Side-chain replacements in a minibinder against an HTH marR-type protein

The target was an HTH marR-type domain-containing protein from Actinomycetes.

Target sequence: MADTPYAPSRIRALPSWLLGRAAARGHRLVADALAAEGMRMMHHAVLSAVGELGPVSQAELGRTLRIDPKDMVAIVNDLQRDGLVTRTPDPRDRRKNAVEISADGRRRLRRTQQLGDEANAELTADLTPAEREQLVALLTRIALPEG

Starting binder sequence: MDQDDAFVLMQYLVGAIAAEARKRGVPEKEAREFMKRILEGIISKYEPEDSQLYLLNMFLNELEDLLKAGQ

Predicted complex (target, then binder):
């Protein structure tokens, strides 16, 4: 309470303000957990996408994740240097390379996904399991409306 | 201002800049470049290096989404 920054009481009761504070805390918890495993947030996001979508080009990854091409090249280079992904010529277009997750990459991704799950459990530690389920359902309706 | 405050400030600024850009008819690319400079300043000062590219990308994508929703 004493460490909470001032905001007028009416604003502090708004769902939008509360969601912003929760998002800030959730980001910090996940980022800290990943950093303990030596994984940067963006590298984790890219590795996750390669695991789900691979084999996939860097151009497709950049469009899907909405990451600037120069940043995507740097991230994929880092992941390849660490042995987490490989590049192979795309059988449909030899001018392109497909990015694919390696066996070490899949093991690393499972560990970092578990760390993210643990960070989110910490975020919601004061909630019962029923309250967590309700929170997720409500946030899904707000953040991912039926389109 | 602590890290959580900086995060909330950036959320507010994204919304405010999107609204102003729509009101003035600023092209999306120009609004994005303007926001990028502001975010880089805040992020570099208040966020750990491991998060900086992620947060920059996240807030710029939010700006882009807000600009498109107003069209």
């Amino acid at each position: 309470m004493a460490d909470t920054p001032y905001a007028p009481s009416r604003i502090r009761a708004l769902p939008s303000w509360l969601l912003g504070r929760a998002a800030a805390r959730g980001h910090r918890l996940v980022a800290d957990a990943l950093a303990a495993e030596g994984m940067r947030m963006m590298h984790h996001a890219v590795l996750s996408a390669v695991g789900e979508l691979g084999p996939v080009s860097q151009a497709e990854l950049g469009r899907t994740l909405r990451i600037d091409p120069k940043d995507m090249v740097a991230i994929v280079n880092d992941l390849q240097r660490d042995g987490l992904v490989t590049r192979t010529p795309d059988p449909r277009d030899r001018r392109k390379n497909a990015v694919e997750i390696s066996a070490d990459g899949r093991r690393r991704l499972r560990r970092t996904q578990q760390l993210g799950d643990e960070a989110n459990a910490e975020l919601t530690a004061d909630l019962t399991p029923a309250e967590r389920e309700q929170l997720v359902a409500l946030l899904t309706r707000i953040a991912l409306p039926e389109g | 201002m602590d890290q959580d405050d900086a995060f909330v400030l950036m959320q507010y600024l994204v919304g405010a800049i999107a609204a102003e850009a729509r009101k003035r008819g600023v092209p999306e690319k120009e609004a994005r470049e303007f926001m990028k400079r502001i975010l880089e300043g805040i992020i570099s000062k208040y966020e750990p290096e491991d998060s900086q590219l992620y947060l920059l990308n996240m807030f710029l994508n939010e700006l882009e989404d807000l600009l498109k929703a107003g069209q």

All structures and binding effects here were computed, not measured, so read them as predictions.

The first step put leucine in place of Phe7 and methionine in place of Asp65 in the binder. Predicted affinity fell sharply from that of the starting design. Phe7, on helix 1, had rested against target Ala23, Ala24 and His27, while Asp65, on helix 3, had formed a salt bridge with target Arg66. The variant could not be placed reliably on the target, and neither replacement could be blamed alone.

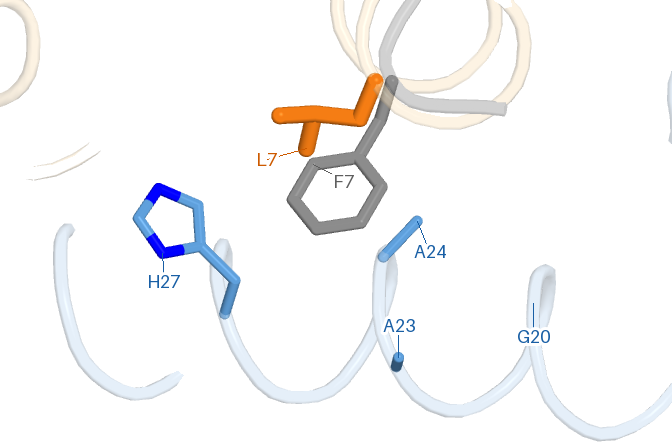
Leucine in place of binder Phe7, with the old side chain gray, the new one orange, and target Gly20, Ala23, Ala24 and His27 blue. These views use one predicted model apiece and draw its polar contacts as dashes; the description keeps to bonds found in a majority of the models.

Arginine in place of Asn57 and leucine in place of Asn61 were together predicted to reduce affinity. Both helix 3 asparagines had hydrogen-bonded to the backbone of target Arg66. No dependable pose emerged, but a leucine side chain cannot make such a bond, and an arginine might have been repelled by target Arg66.

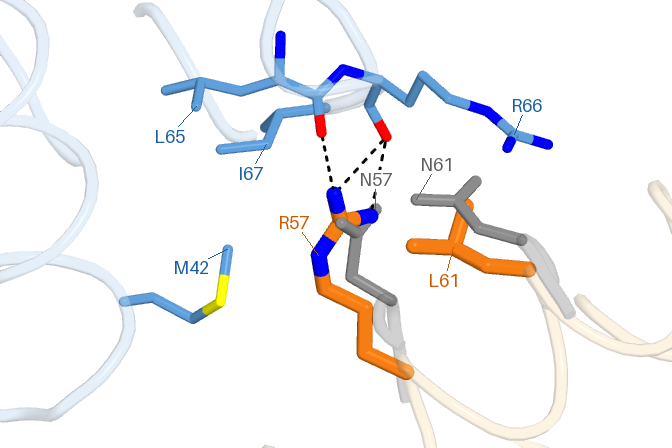
Arginine and leucine in place of binder Asn57 and Asn61, near target Met42 and Arg66.

Leucine in place of Ile43, with asparagine in place of Asp50, made modelled binding stronger, and this variant became the parent sequence for further replacements. Binder position 43 had no lasting target contact either way. Asn50 still lay against target Arg40 and added hydrogen bonds to the backbones of target Ala31 and Met41, the latter through its own backbone. Unlike aspartate, an asparagine side chain can donate a hydrogen bond, which may have outweighed binder Leu53 losing touch with target Ile75.

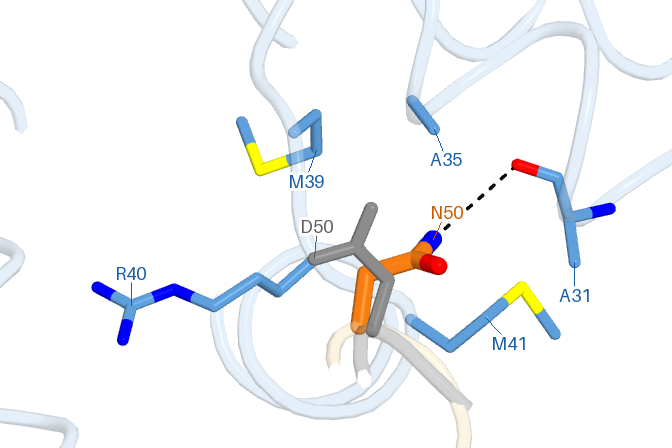
Asparagine in place of binder Asp50, near target Ala31, Arg40 and Met41.

With leucine in place of Phe7 and methionine in place of Tyr54, predicted recognition was far poorer than in the parent sequence. Leu7 reached only target Ala24, while Met54 kept target Met41 and Met42. Both positions had lost target His27, suggesting that aromatic rings suited this histidine better than aliphatic chains. Extra contacts from binder Asn50 did not compensate.

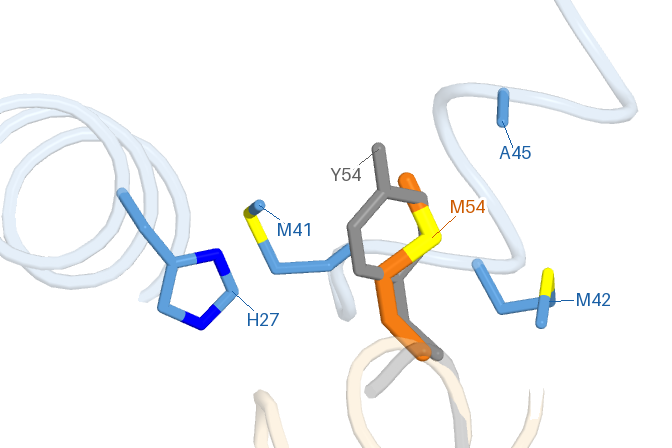
Methionine in place of binder Tyr54, near target His27, Met41 and Met42.

The next step put isoleucine in place of Val8, serine in place of Leu53 and glutamate in place of Tyr54. Computed affinity worsened greatly, and no convincing pose was found. Leu53 and Tyr54 had both covered target Met42, so a small polar residue and an acid probably matched that greasy surface badly. Val8 had touched target Arg21.

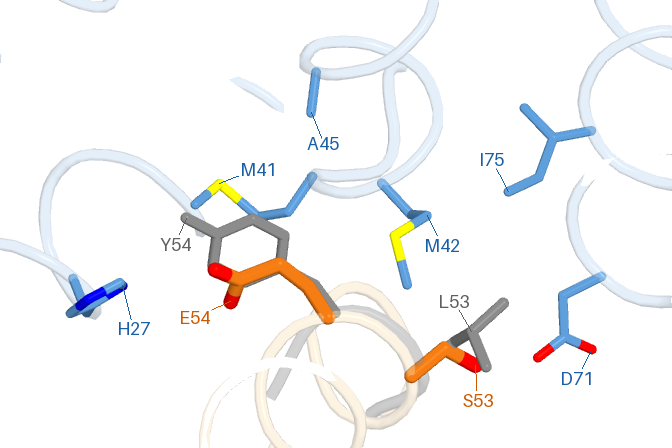
Serine and glutamate in place of binder Leu53 and Tyr54, near target His27, Met41, Met42 and Asp71.

Isoleucine in place of Val8 with serine in place of Asn50 came out roughly neutral for predicted affinity, and the parent sequence stayed. Ile8 touched target Arg21 as valine had. Ser50 lost the hydrogen bond to target Ala31 but kept the contact with target Arg40 and the backbone bond to target Met41, so the Ala31 bond appeared dispensable.

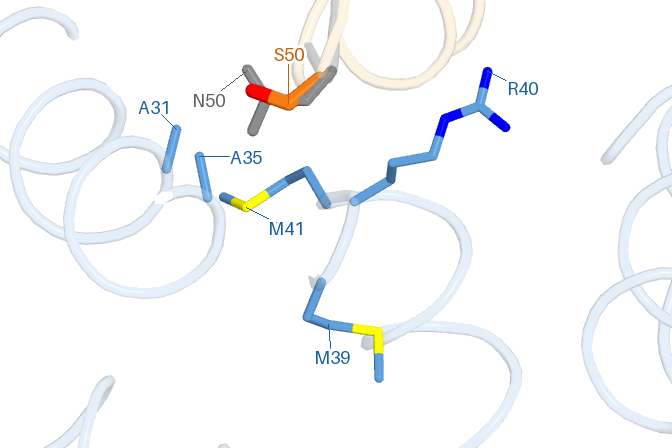
Serine in place of binder Asn50, near target Ala31, Arg40 and Met41.

Histidine in place of Asn50 and phenylalanine in place of Asn57 made predicted binding much weaker. Both asparagines had hydrogen-bonded to the target backbone, and Asn57 had also leaned on target Met42 and Ile67. The histidine may have fitted poorly, and the phenylalanine ring offered no polar group, but without a trustworthy pose these remained guesses.

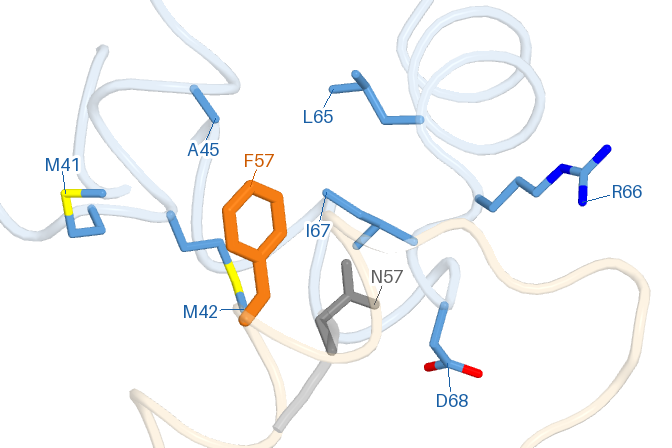
Phenylalanine in place of binder Asn57, near target Met42, Arg66 and Ile67.

In the variant with isoleucine in place of Leu53 and lysine in place of Glu64, modelled recognition fell far below that of the parent sequence. Ile53, branched closer to its backbone, only grazed target Met42 and Asp71, where leucine had nestled. Lys64 hardly reached target Arg66, having traded a salt bridge for a like charge. Binder Asn50 also lost its backbone bond to target Met41. Shape and charge could both have contributed.

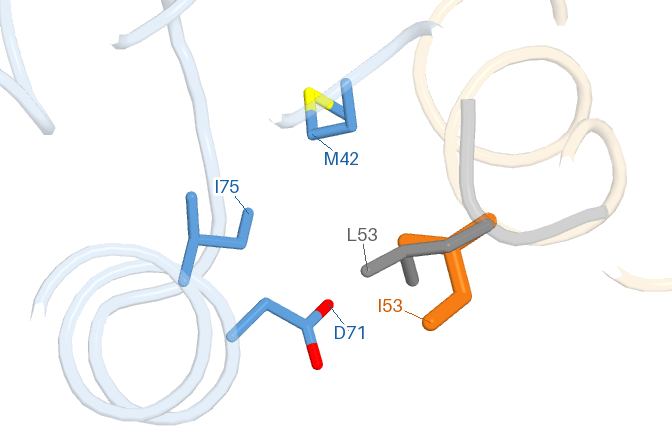
Isoleucine in place of binder Leu53, near target Met42, Asp71 and Ile75.

Next came histidine in place of Asn50 and methionine in place of both Leu53 and Asn57. Expected affinity dropped steeply, and the binder's placement was uncertain. Flexible methionines may have been poor substitutes for the fit around target Met42 and the hydrogen bond to target Arg66. Histidine at binder position 50 was again a suspect, though it was never tested alone.

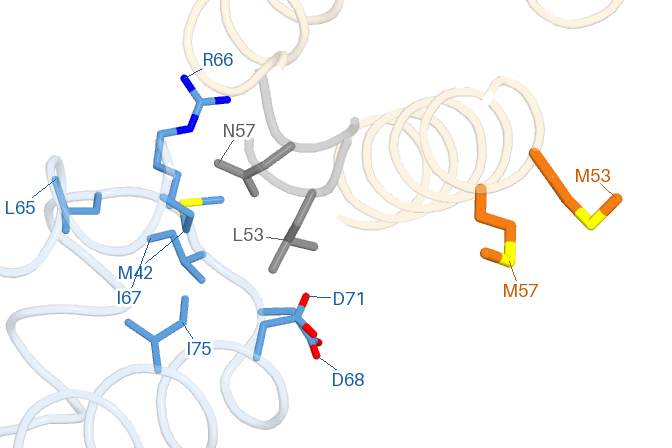
Methionines in place of binder Leu53 and Asn57, laid onto the earlier design's pose near target Met42, Arg66 and Asp71.

Serine in place of Asp2 and valine in place of Ile38 were predicted to enhance affinity, and both joined the parent sequence. Neither the loop position nor the helix 2 position touched the target consistently, before or after. Elsewhere, binder Glu47 gained a hydrogen bond to target His27, and binder Ser51 met target Met41. A subtle change in seating was possible, but direct contacts gave no explanation.

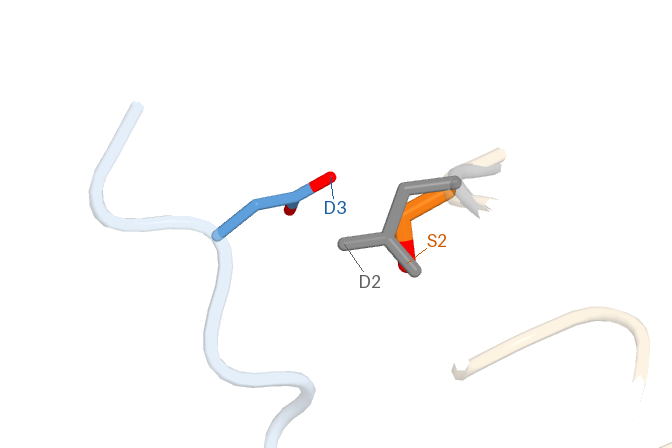
Serine in place of binder Asp2, shown with target Asp3.

Glutamine in place of Glu47, arginine in place of Gln52 and phenylalanine in place of Leu63 made computed binding stronger, and all were carried forward. None of the new side chains held a steady target contact. The bond from Glu47 to target His27 disappeared, as did the contact of binder Ser51 with target Met41, while binder Asp4 gained packing against target Arg28. These shifts did not clearly account for the gain.

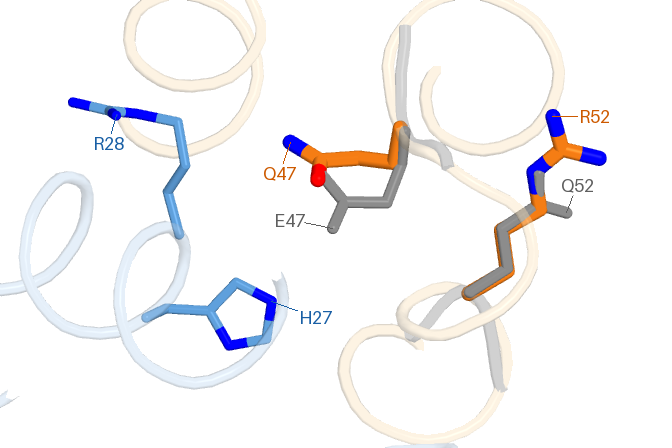
Glutamine and arginine in place of binder Glu47 and Gln52, shown with target His27 and Arg28.

With tryptophan in place of Phe7 and histidine in place of Ser51, predicted recognition was much poorer than in the parent sequence. Trp7 kept target Ala23 and Ala24 but lost target His27. His51 touched target His27 and Ala31 without serine's hydrogen bond. Binder Asn50 lost its backbone bond to target Met41, and binder Asn57 left target Ile67, as though the larger side chains had displaced helix 3.

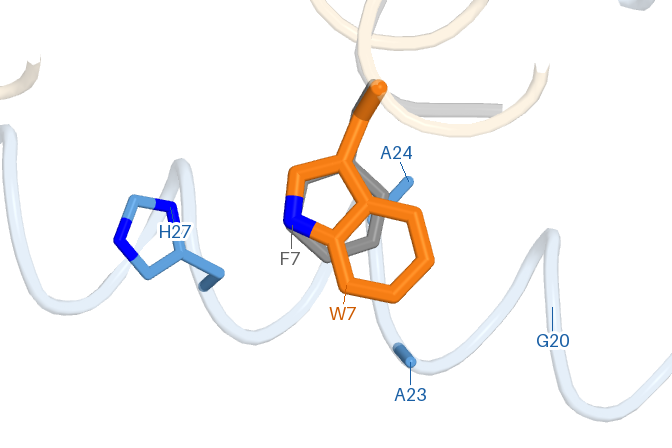
Tryptophan in place of binder Phe7, near target Ala23, Ala24 and His27.

Another step put tryptophan in place of Val8 and leucine in place of Asp65. Modelled affinity worsened greatly. Trp8 kept target Arg21 and added target Trp17, but Leu65 scarcely brushed target Arg66, the aspartate's salt bridge partner. Binder Asn61 lost a hydrogen bond to that arginine too, and binder Leu53 lost a contact with target Ile75 that it had regained. The missing acid was a plausible cause, although the bulky tryptophan could not be excluded.

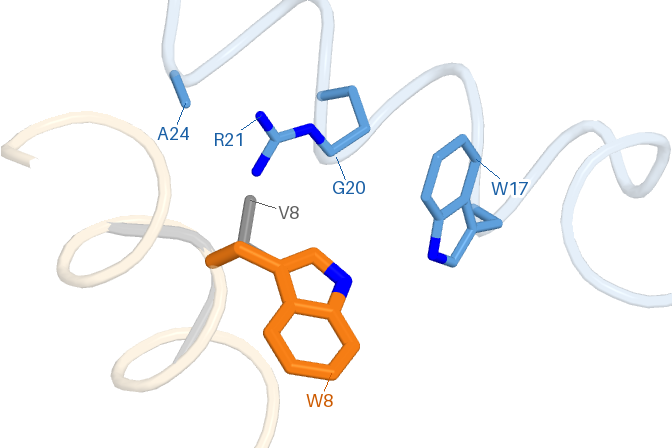
Tryptophan in place of binder Val8, near target Trp17 and Arg21.

Tryptophan in place of both Asp4 and Asn61, with valine in place of Asn57, was predicted to reduce affinity severely. Asp4 had lain against target Ala24, Arg25 and Arg28, pairing with the charge of Arg28, whereas Trp4 found no stable partner. Val57 kept target Met42 and Ile67 but lost the hydrogen bond to target Arg66. Trp61 engaged target Leu65 and Arg66, and binder Arg32 and Lys36 formed salt bridges with target Asp68, yet these apparently could not offset the losses.

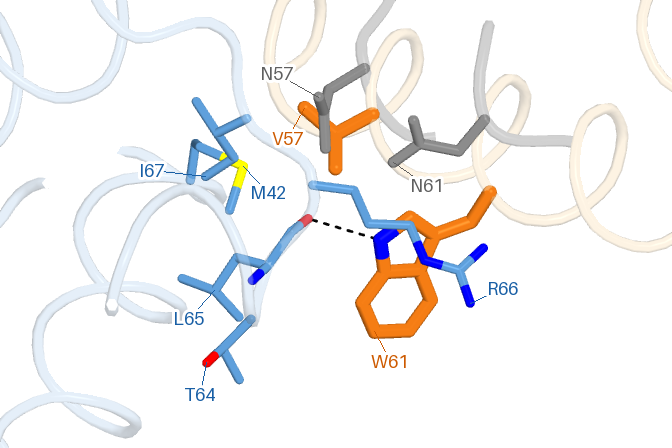
Valine and tryptophan in place of binder Asn57 and Asn61, near target Met42, Leu65, Arg66 and Ile67.

Methionine in place of Leu55 and histidine in place of Asn61 made predicted binding weaker. Met55 still touched target His27, and His61 still bonded to the backbone of target Arg66, but the bond from its own backbone was gone. Binder Ser51, Leu53 and Asn57 also lost interactions with target His27, Ile75 and Ile67 respectively, suggesting a looser fit along helix 3.

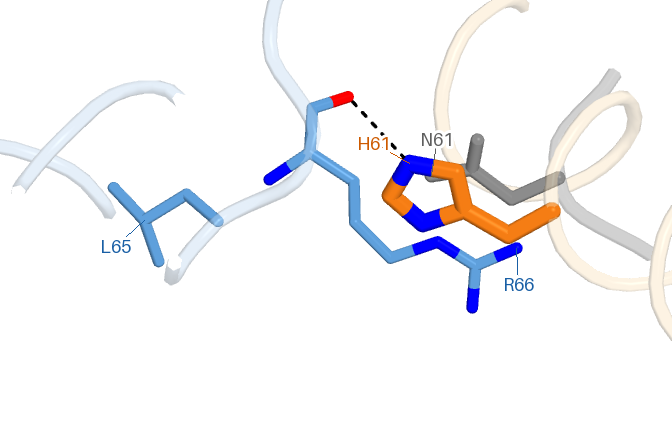
Histidine in place of binder Asn61, near target Leu65 and Arg66.

In the variant with glutamate in place of Asp5 and tyrosine in place of Asn57, computed recognition about equalled that of the parent sequence, which was retained. Glu5 kept target Pro5 but lost the salt bridge to target Arg21. Tyr57 kept target Met42 and Ile67 and exchanged the bond to target Arg66 for hydrogen bonds to target Asp68 and Asp71. Binder Lys36 also paired with target Asp68. Gains and losses may have cancelled, and binder position 57 evidently had room for a ring.

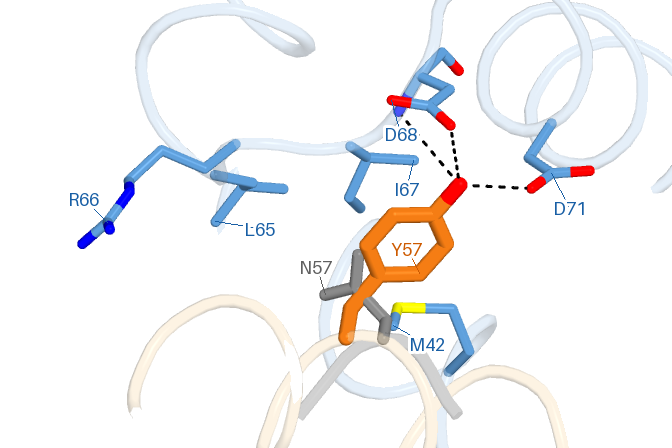
Tyrosine in place of binder Asn57, near target Met42, Ile67, Asp68 and Asp71.

The best design therefore carried Ser2, Val38, Leu43, Gln47, Asn50, Arg52 and Phe63. It had a confidently modelled interface and was predicted to bind far better than the starting design.

Final binder sequence: MSQDDAFVLMQYLVGAIAAEARKRGVPEKEAREFMKRVLEGILSKYQPENSRLYLLNMFLNEFEDLLKAGQ

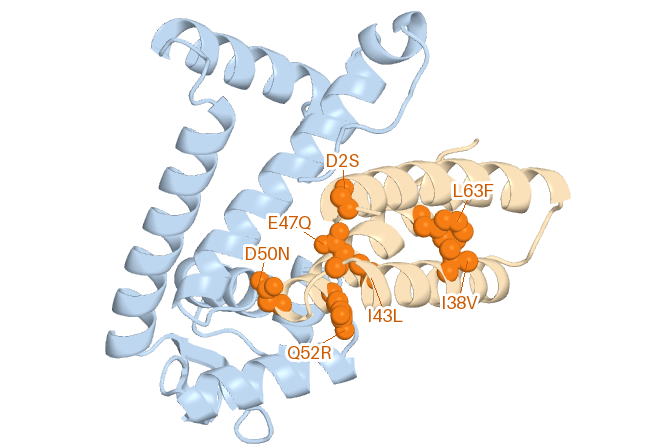
The whole final complex, with the target pale blue, the binder pale orange and side chains that differ from the start as orange spheres.

Overall, the predictions favored an interface carried by binder helices 1 and 3, with acids facing the target's arginines: Asp4 opposite Arg28, Asp5 opposite Arg21, and Glu64 and Asp65 opposite Arg66. They favored binder Phe7 and Tyr54 as aromatic partners for target His27, binder Ser51 as its small hydrogen-bonding partner, and binder Leu53 as hydrophobic cover for target Met42. Asparagines at binder positions 50, 57 and 61 suited the exposed target backbone, although variants with serine at 50 or tyrosine at 57 held level.

The predictions disfavored variants that replaced binder Phe7, Leu53, Tyr54 or Asn61, removed the acid at 4, 64 or 65, put histidine at 50 or 51, or left 57 purely hydrophobic. Because replacements always came in groups, these preferences were inferences. The steps that improved predicted binding left those main contact residues intact and changed positions with little direct target contact, in one case alongside a neutral amide in place of the acid at binder position 50.